The target is ImuA, a translesion DNA synthesis-associated protein from Hahella.

Target sequence: MLEQAINRGQVWRGKHFSSVPIKGLDTGFPSLNQALADGGWPADGVTEIEYRSLGMGEVSLLFPALAPLSHQDQWILWVAPPYPLYAPALINGGLSLYNNLIIQPQSRRDLLWSIEESLKSSSSSAVLAWPESMRPEHVRRLQIIATQQQKPCFLFQDRQYANSPSSLRACLKMLPQGGLCVEIQKQRRGWAAAKVAINPPHPLSFLIRPPFPSAAESDAHRKIVR

Starting nanobody, numbered sequentially along the chain: QVQLAESGGGLVQPGGSLRLSCSASGGSPIFAELGWYRQAPGKQRELVASISYVLGITTNYADSVKGRFTISRDNVEKRVYLEMNNLKPEDTAVYYCNAKTKRGSYWGQGTQVTVSS

Folding the sequences together gives this model.
Amino acid sequence: MLEQAINRGQVWRGKHFSSVPIKGLDTGFPSLNQALADGGWPADGVTEIEYRSLGMGEVSLLFPALAPLSHQDQWILWVAPPYPLYAPALINGGLSLYNNLIIQPQSRRDLLWSIEESLKSSSSSAVLAWPESMRPEHVRRLQIIATQQQKPCFLFQDRQYANSPSSLRACLKMLPQGGLCVEIQKQRRGWAAAKVAINPPHPLSFLIRPPFPSAAESDAHRKIVR
Amino acid sequence: QVQLAESGGGLVQPGGSLRLSCSASGGSPIFAELGWYRQAPGKQRELVASISYVLGITTNYADSVKGRFTISRDNVEKRVYLEMNNLKPEDTAVYYCNAKTKRGSYWGQGTQVTVSS
Repeated sequence: MLEQAINRGQVWRGKHFSSVPIKGLDTGFPSLNQALADGGWPADGVTEIEYRSLGMGEVSLLFPALAPLSHQDQWILWVAPPYPLYAPALINGGLSLYNNLIIQPQSRRDLLWSIEESLKSSSSSAVLAWPESMRPEHVRRLQIIATQQQKPCFLFQDRQYANSPSSLRACLKMLPQGGLCVEIQKQRRGWAAAKVAINPPHPLSFLIRPPFPSAAESDAHRKIVR
Repeated sequence: QVQLAESGGGLVQPGGSLRLSCSASGGSPIFAELGWYRQAPGKQRELVASISYVLGITTNYADSVKGRFTISRDNVEKRVYLEMNNLKPEDTAVYYCNAKTKRGSYWGQGTQVTVSS
């Protein structure tokens, strides 16, 4: 009963009064866990992931953390994914097919609202979103909601603001021989920046892939990848 | 406690058009599927059109309405529409809005559509 009142976003208890540290979501990579203040992905905050190109492993990076959540009786919500989800890749990543729900907003205002409502819902366990850009004041609002709801929120962006108030800000770079470098640029509680090399379970160029990309869509994706 | 309300029903001549609207209120539900069903007197309720958001966004239509009816959604206003063109007397029924969430299925009260000369 008290948890429902908190989950509905009411502030009558206040966040600072009821805040309890939450262990992060196991990333599935011991070296990455050791570099993160929470021992994993922030479970109650916003993680901003800067990617250089779509399909570089930015989504499969999260599969070890998402897989346990996908088997709960709650939705993993995918807000404005740039391509359709590819079911065989989800299966290979250990995710349930039944608990992934697509939200496709029609406008930028709808996108922010969709992320907020997704976080507030008692039926969601995690929110992944692809905003074009997210100003710090909007990230602050999402961070507050994610903390109040004790839910992880992952924002995939091609550009980040240096002073964004998220729990974790990371940049991904492809390694020449395969795999990813996860560059931790900022995290909460003053933890140091770090660079961690990992090998995600599979190349994800086909995890979320365009069915038949147009020249305009391809150019838009190239612009996202600076 | 999601509440659904339909509107836009009425009497129309064969070949005419109507647009049904359904609004949702109450709470902040995440809808996995939205749809329109209809029930003629003495018949079972049948699917007319639906949109599913699981793994992707897909629409489904009853064979009897394909090419004549179109389902659409406005996410901001939490509305779902059914555009009905080239209406036939066989389309006469009570039309119901349906929303499915993780917790269950919700129904509106229905709106009468009558296609008659």

All structures and binding outcomes here are computed predictions, not measurements.

## V54I+K102L

The binder's Val54 rests on target Trp75. Its Lys102 lies against target Asp73, Gln74 and Trp75, forming a salt bridge to Asp73 and a hydrogen bond to Asn99. With V54I+K102L, does the binder hold on any differently?

Yes, its predicted hold is far weaker. Ile54 meets target Tyr98 instead, while Leu102 keeps the packing but loses both polar bonds. That loss may be responsible, though neither swap is tested alone here.

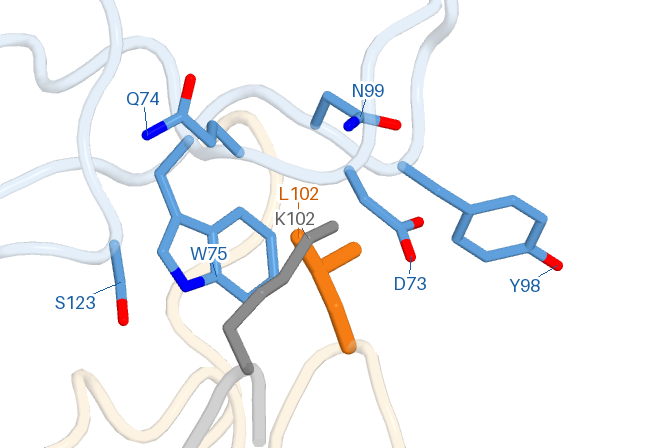
K102L, old side chain gray and new orange, with target residues including Asp73, Trp75 and Asn99 in blue. Here and below, any dashes link polar atoms that lie close in one sampled model; only those that persist from model to model count as bonds in the text.

## S28L+L55V

Binder Ser28 hydrogen-bonds to target Glu117, while binder Leu55 touches target Leu97 and pairs backbones with Asn100. Does S28L+L55V improve on the starting design?

No, predicted binding declines sharply. The mutant cannot be placed reliably, so no contacts explain the result. Losing serine's hydroxyl or leucine's reach could matter.

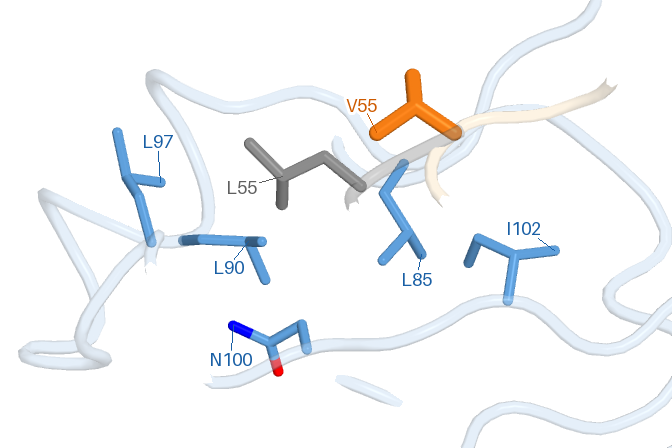
L55V, overlaid on the earlier pose, near target Leu85, Leu97 and Asn100.

## K102F

Suppose K102F puts an aromatic ring in place of the binder lysine that bonds to target Asp73 and Asn99. Is this a poorer binder?

Yes, a far poorer one in prediction, with no dependable pose. A ring might suit target Trp75, but it cannot supply lysine's charge or hydrogen bond, which is the likely problem.

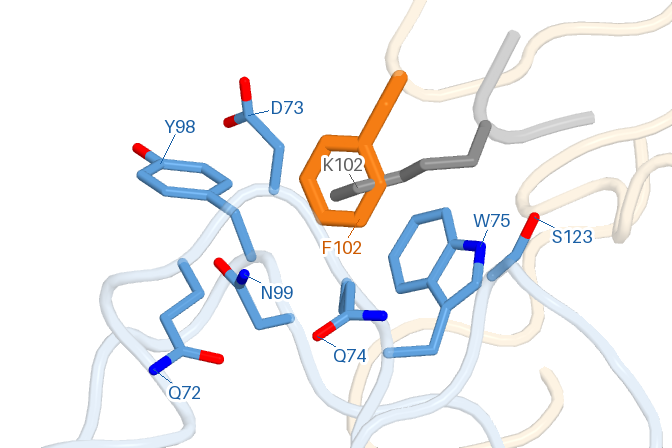
K102F beside target Asp73, Gln74, Trp75 and Asn99.

## K102D

If K102D reverses the charge of that same lysine, the partner of target Asp73, does the binder's hold change?

Yes, the modelled hold weakens greatly. The binding arrangement is uncertain, but a short acidic side chain would probably repel Asp73 and offer little to target Trp75.

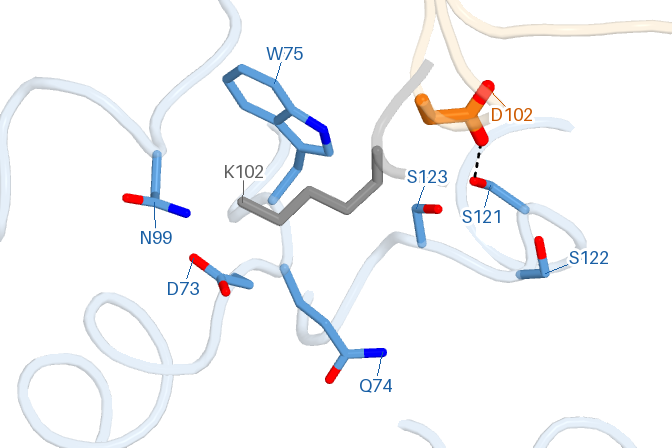
K102D with target Asp73, Trp75 and Asn99.

## Y53I+V54I

Binder Tyr53 shares a backbone hydrogen bond with target Ile102, and binder Val54 touches target Trp75. Does Y53I+V54I, in the CDR2 loop, improve binding?

Yes, predicted binding improves, and this mutant becomes the working design. Ile53 keeps the backbone bond and gains target Leu101, while Ile54 lies against target Tyr98 and Leu101. Binder Ile57 moves from target Ile102 to Gln104, and binder Ser28 loses its bond to Glu117. The pair may fit this hydrophobic patch better, but neither swap can be credited alone.

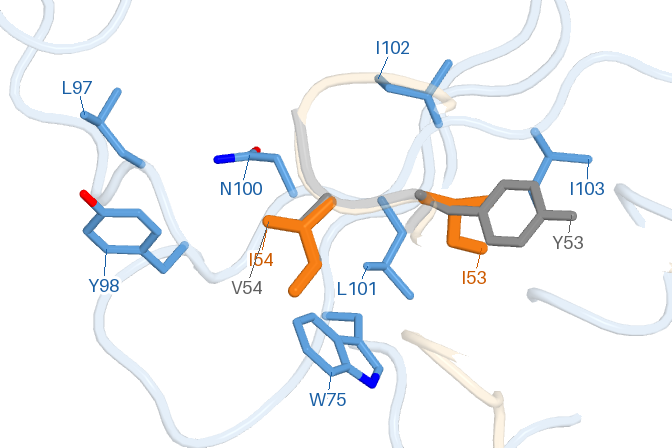
Y53I+V54I with target Trp75, Tyr98, Leu101 and Ile102.

## I53N+K102L

Binder Ile53 now touches target Leu101, and binder Lys102 lies along target Asp73 to Trp75, bonding to Asn99. Would I53N+K102L make a poorer binder?

Yes, a much poorer one is predicted. The pose shifts, and Asn53 keeps only the backbone bond. Leu102 settles against target Trp75, Leu77 and Ser121, with backbone hydrogen bonds to Ser121 and Ser123. Binder Ile30 trades target Trp75, Leu77 and Leu101 for Ile103 and Glu117. The new contacts apparently fail to make up for the old.

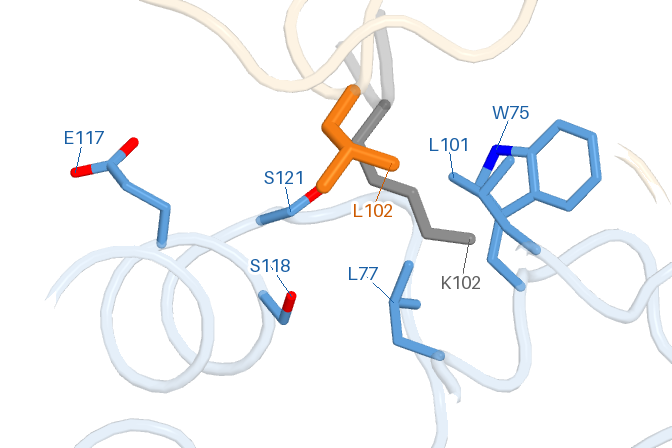
K102L near target Trp75, Leu77 and Ser121, with the old binder overlaid on the new pose.

## I57H+K102F

Binder Ile57 rests on target Gln104, and Lys102 still reaches target Asp73 to Trp75 and Asn99. Does I57H+K102F alter the hold?

Yes, the computed hold is far weaker, and no trustworthy pose emerges. K102F was damaging alone and may be enough to explain this, leaving the histidine's effect unknown.

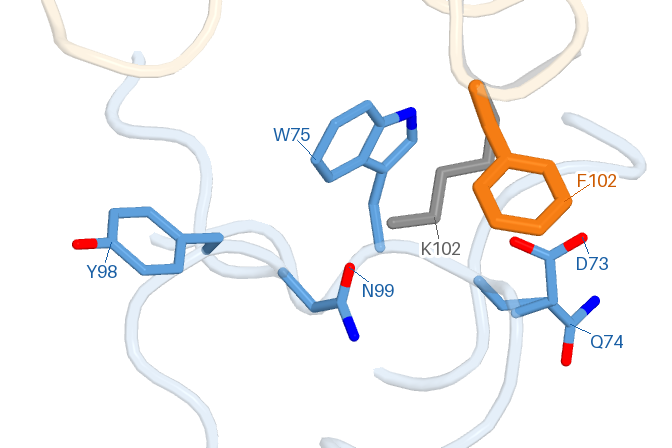
K102F, overlaid on the earlier pose, near target Asp73, Trp75 and Asn99.

## G56E

Binder Gly56 only grazes target Ile102. Compared with the working design, does G56E bind better?

Yes, predicted binding improves, and G56E joins Y53I+V54I in the working design. Glu56 also just brushes Ile102, so its own contacts do not explain the gain. However, binder Ile54 picks up target Trp75 and binder Ile57 regains target Ile102, suggesting that replacing the flexible glycine helps seat the loop.

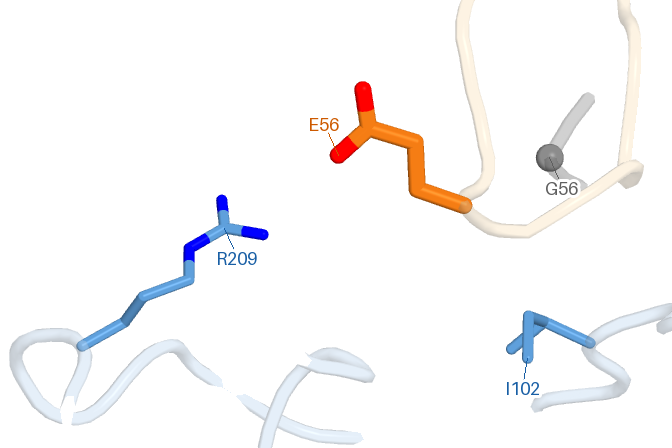
G56E with target Ile102 and Arg209.

## K102P+R103K

In the binder's CDR3 loop, Lys102 and Arg103 both form salt bridges to target Asp73. Suppose K102P+R103K is present: does binding suffer?

Yes, it is predicted to be poorer. Pro102 touches target Asp73 and Trp75 without polar bonds, and Lys103 finds no lasting contact. Binder Ser28 and Ile30 gain backbone hydrogen bonds, but Ile30, Ile54 and Leu55 each lose some packing. Giving up the salt bridges is a plausible cause.

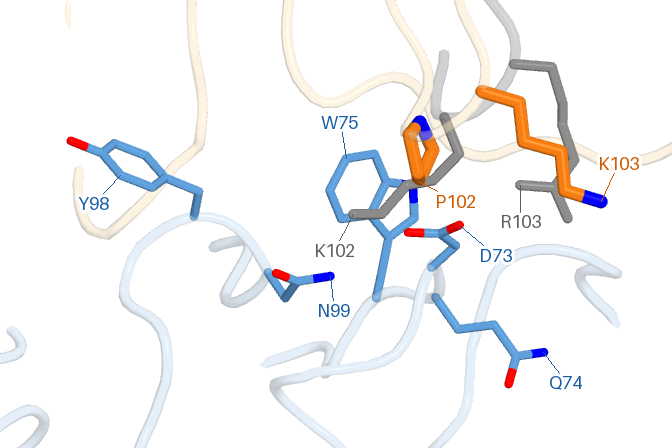
K102P+R103K beside target Asp73, Trp75 and Asn99.

## I57L

Binder Ile57 sits against target Ile102 and Gln104. Does the binder hold on differently with I57L?

Yes, it loses hold in the model. The pose shifts and Leu57 has no stable target contact. Both side chains are similarly hydrophobic, so isoleucine's branching near the backbone probably matters.

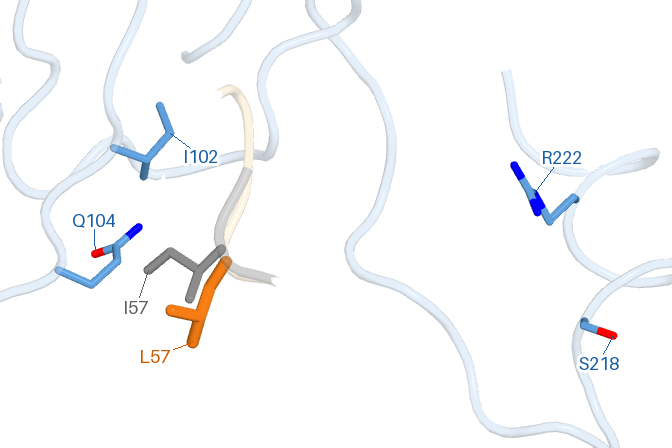
I57L with target Ile102, Gln104, Ser218 and Arg222.

## A32G

Binder Ala32, in CDR1, nestles against target Trp75 and Leu101. Does A32G improve on the working design?

No, predicted binding declines. Gly32 hardly reaches either residue. Despite some new contacts elsewhere, binder Ile30 leaves target Trp75, binder Ile57 leaves target Gln104, and Lys102 loses its salt bridge. Alanine's methyl group likely fills a small space and steadies the surrounding fit.

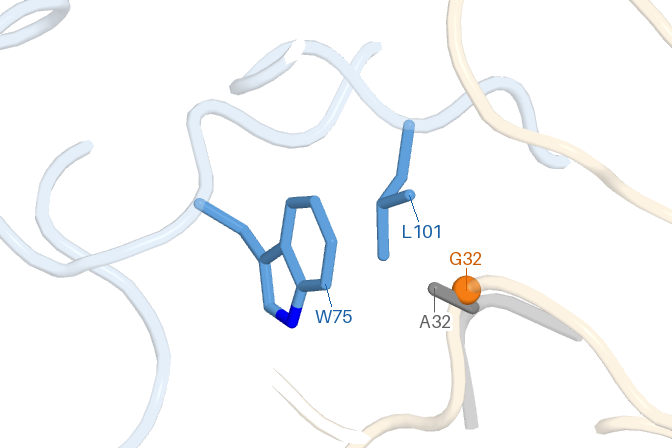
A32G beside target Trp75 and Leu101.

## K102L

Binder Lys102 both lies along target Asp73 to Trp75 and bonds to Asp73 and Asn99. Would K102L alone make a poorer binder?

Yes, the prediction is poorer. Leu102 preserves that packing but neither bond, and binder Ile54 slips off target Trp75. This suggests that lysine's charged tip contributes something hydrocarbon cannot replace.

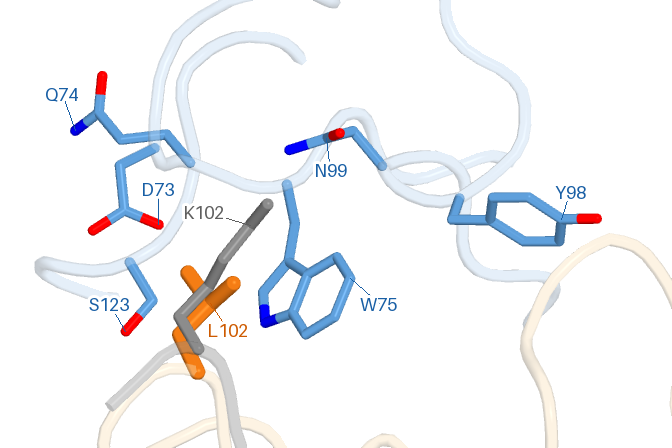
K102L with target Asp73, Gln74, Trp75 and Asn99.

## A32W+K102V

Binder Ala32 touches target Trp75 and Leu101, while Lys102 bonds to target Asp73 and Asn99. If we swap in A32W+K102V, does the hold change?

Yes, the predicted hold drops steeply. In a shifted pose, Trp32 retains alanine's partners, Val102 touches only target Trp75, and binder Ile54 loses that residue. Crowding at position 32 may compound the missing lysine, but the effects cannot be separated.

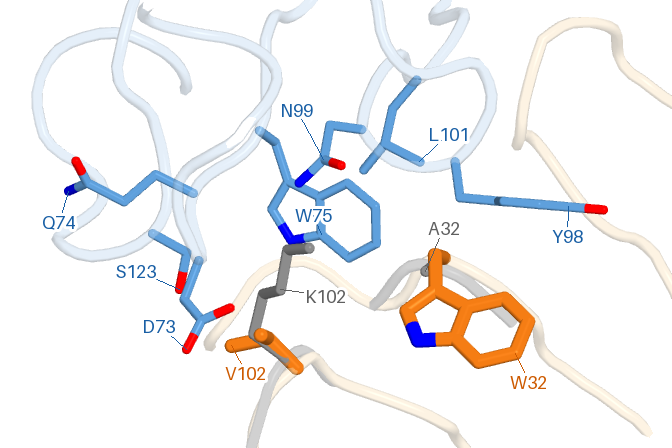
A32W+K102V near target Asp73, Trp75 and Leu101.

## T59W

Binder Thr59 has no consistent contact with the target. Does T59W improve binding?

No, predicted binding is on a par, so the working design keeps threonine. Trp59 reaches target Arg222, but this apparently peripheral contact adds little.

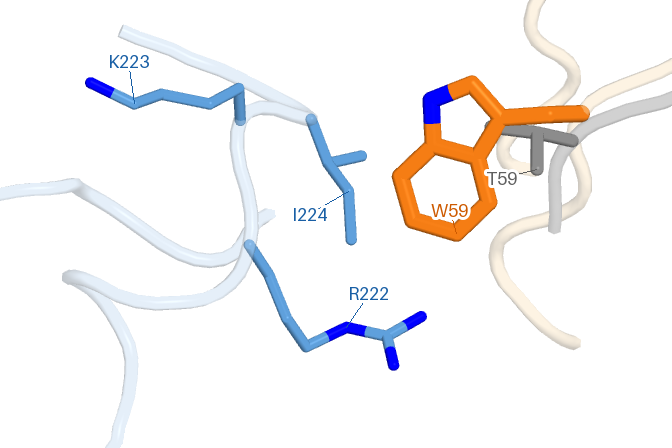
T59W with target Arg222, Lys223 and Ile224.

## A32M+I53L

Binder Ala32 and Ile53 both touch target Leu101, with Ala32 also meeting target Trp75 and Ile53 pairing backbones with target Ile102. Is the binder poorer with A32M+I53L?

Yes, far poorer by prediction, with no reliable pose to show why. Methionine may overfill alanine's space, though leucine's different shape could also contribute.

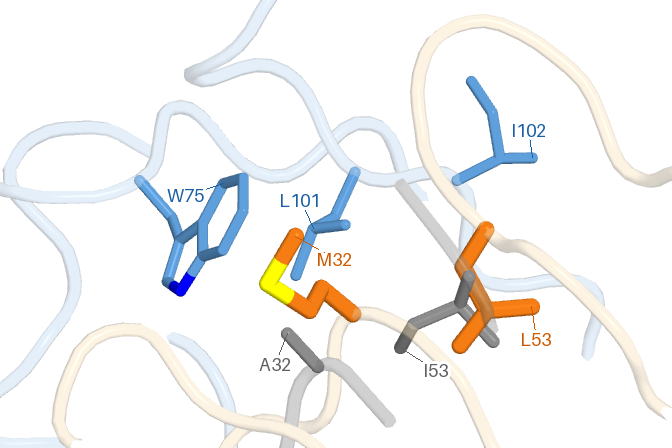
A32M+I53L beside target Trp75, Leu101 and Ile102.

## I53G

Binder Ile53 meets target Leu101 with its side chain and target Ile102 with its backbone. Does I53G change the hold?

Not really: the predicted hold is about the same, and the swap is not kept. The pose shifts, binder positions 30, 53 and 54 lose target Leu101, and Ile54 also loses target Tyr98. The backbone bond survives and may matter more than this side chain, though the contacts leave unexplained why the lost packing costs so little.

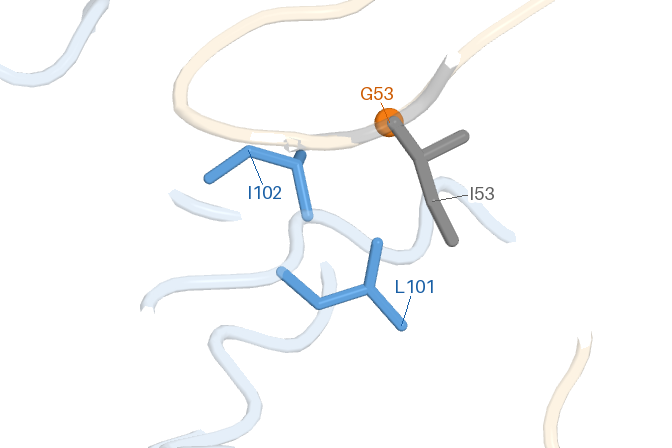
I53G with target Leu101 and Ile102.

## The resulting design

The best design overall carries Y53I+V54I+G56E. It is predicted to bind far better than the start, with a confidently modelled interface.

Final sequence: QVQLAESGGGLVQPGGSLRLSCSASGGSPIFAELGWYRQAPGKQRELVASISIILEITTNYADSVKGRFTISRDNVEKRVYLEMNNLKPEDTAVYYCNAKTKRGSYWGQGTQVTVSS

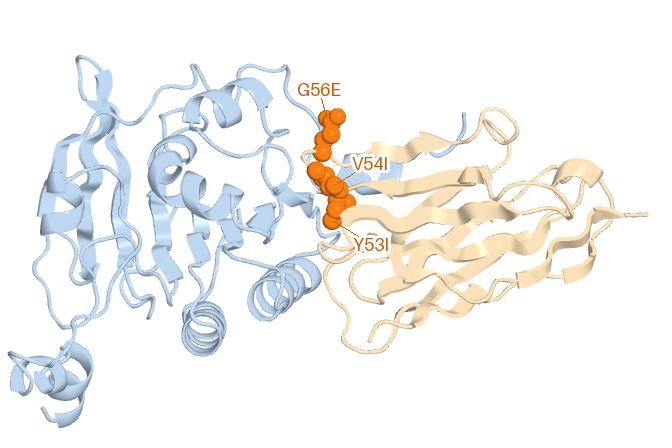
The final complex, target pale blue and binder pale orange, with side chains changed from the start as orange spheres.

## What this target favors

The predictions favor a binder that covers the target's hydrophobic strand surface around Trp75 and Leu101 with aliphatic side chains, here Ile30, Ala32, Ile53 and Ile54. Backbone hydrogen bonds join binder positions 53 and 55 to target Ile102 and Asn100, and position 53 tolerates glycine. Nearby in the binder, isoleucine is preferred to leucine at 57, and glutamate to glycine at 56, perhaps for loop shape.

They also favor positive charge facing target Asp73, supplied by binder Lys102 and Arg103. Every mutant that replaces Lys102 has weaker predicted binding, so avoid hydrophobic or acidic residues there. Keep alanine at 32, since glycine fares worse and larger residues, tried only alongside other swaps, fare far worse. Extra bulk at 59 brings no predicted benefit.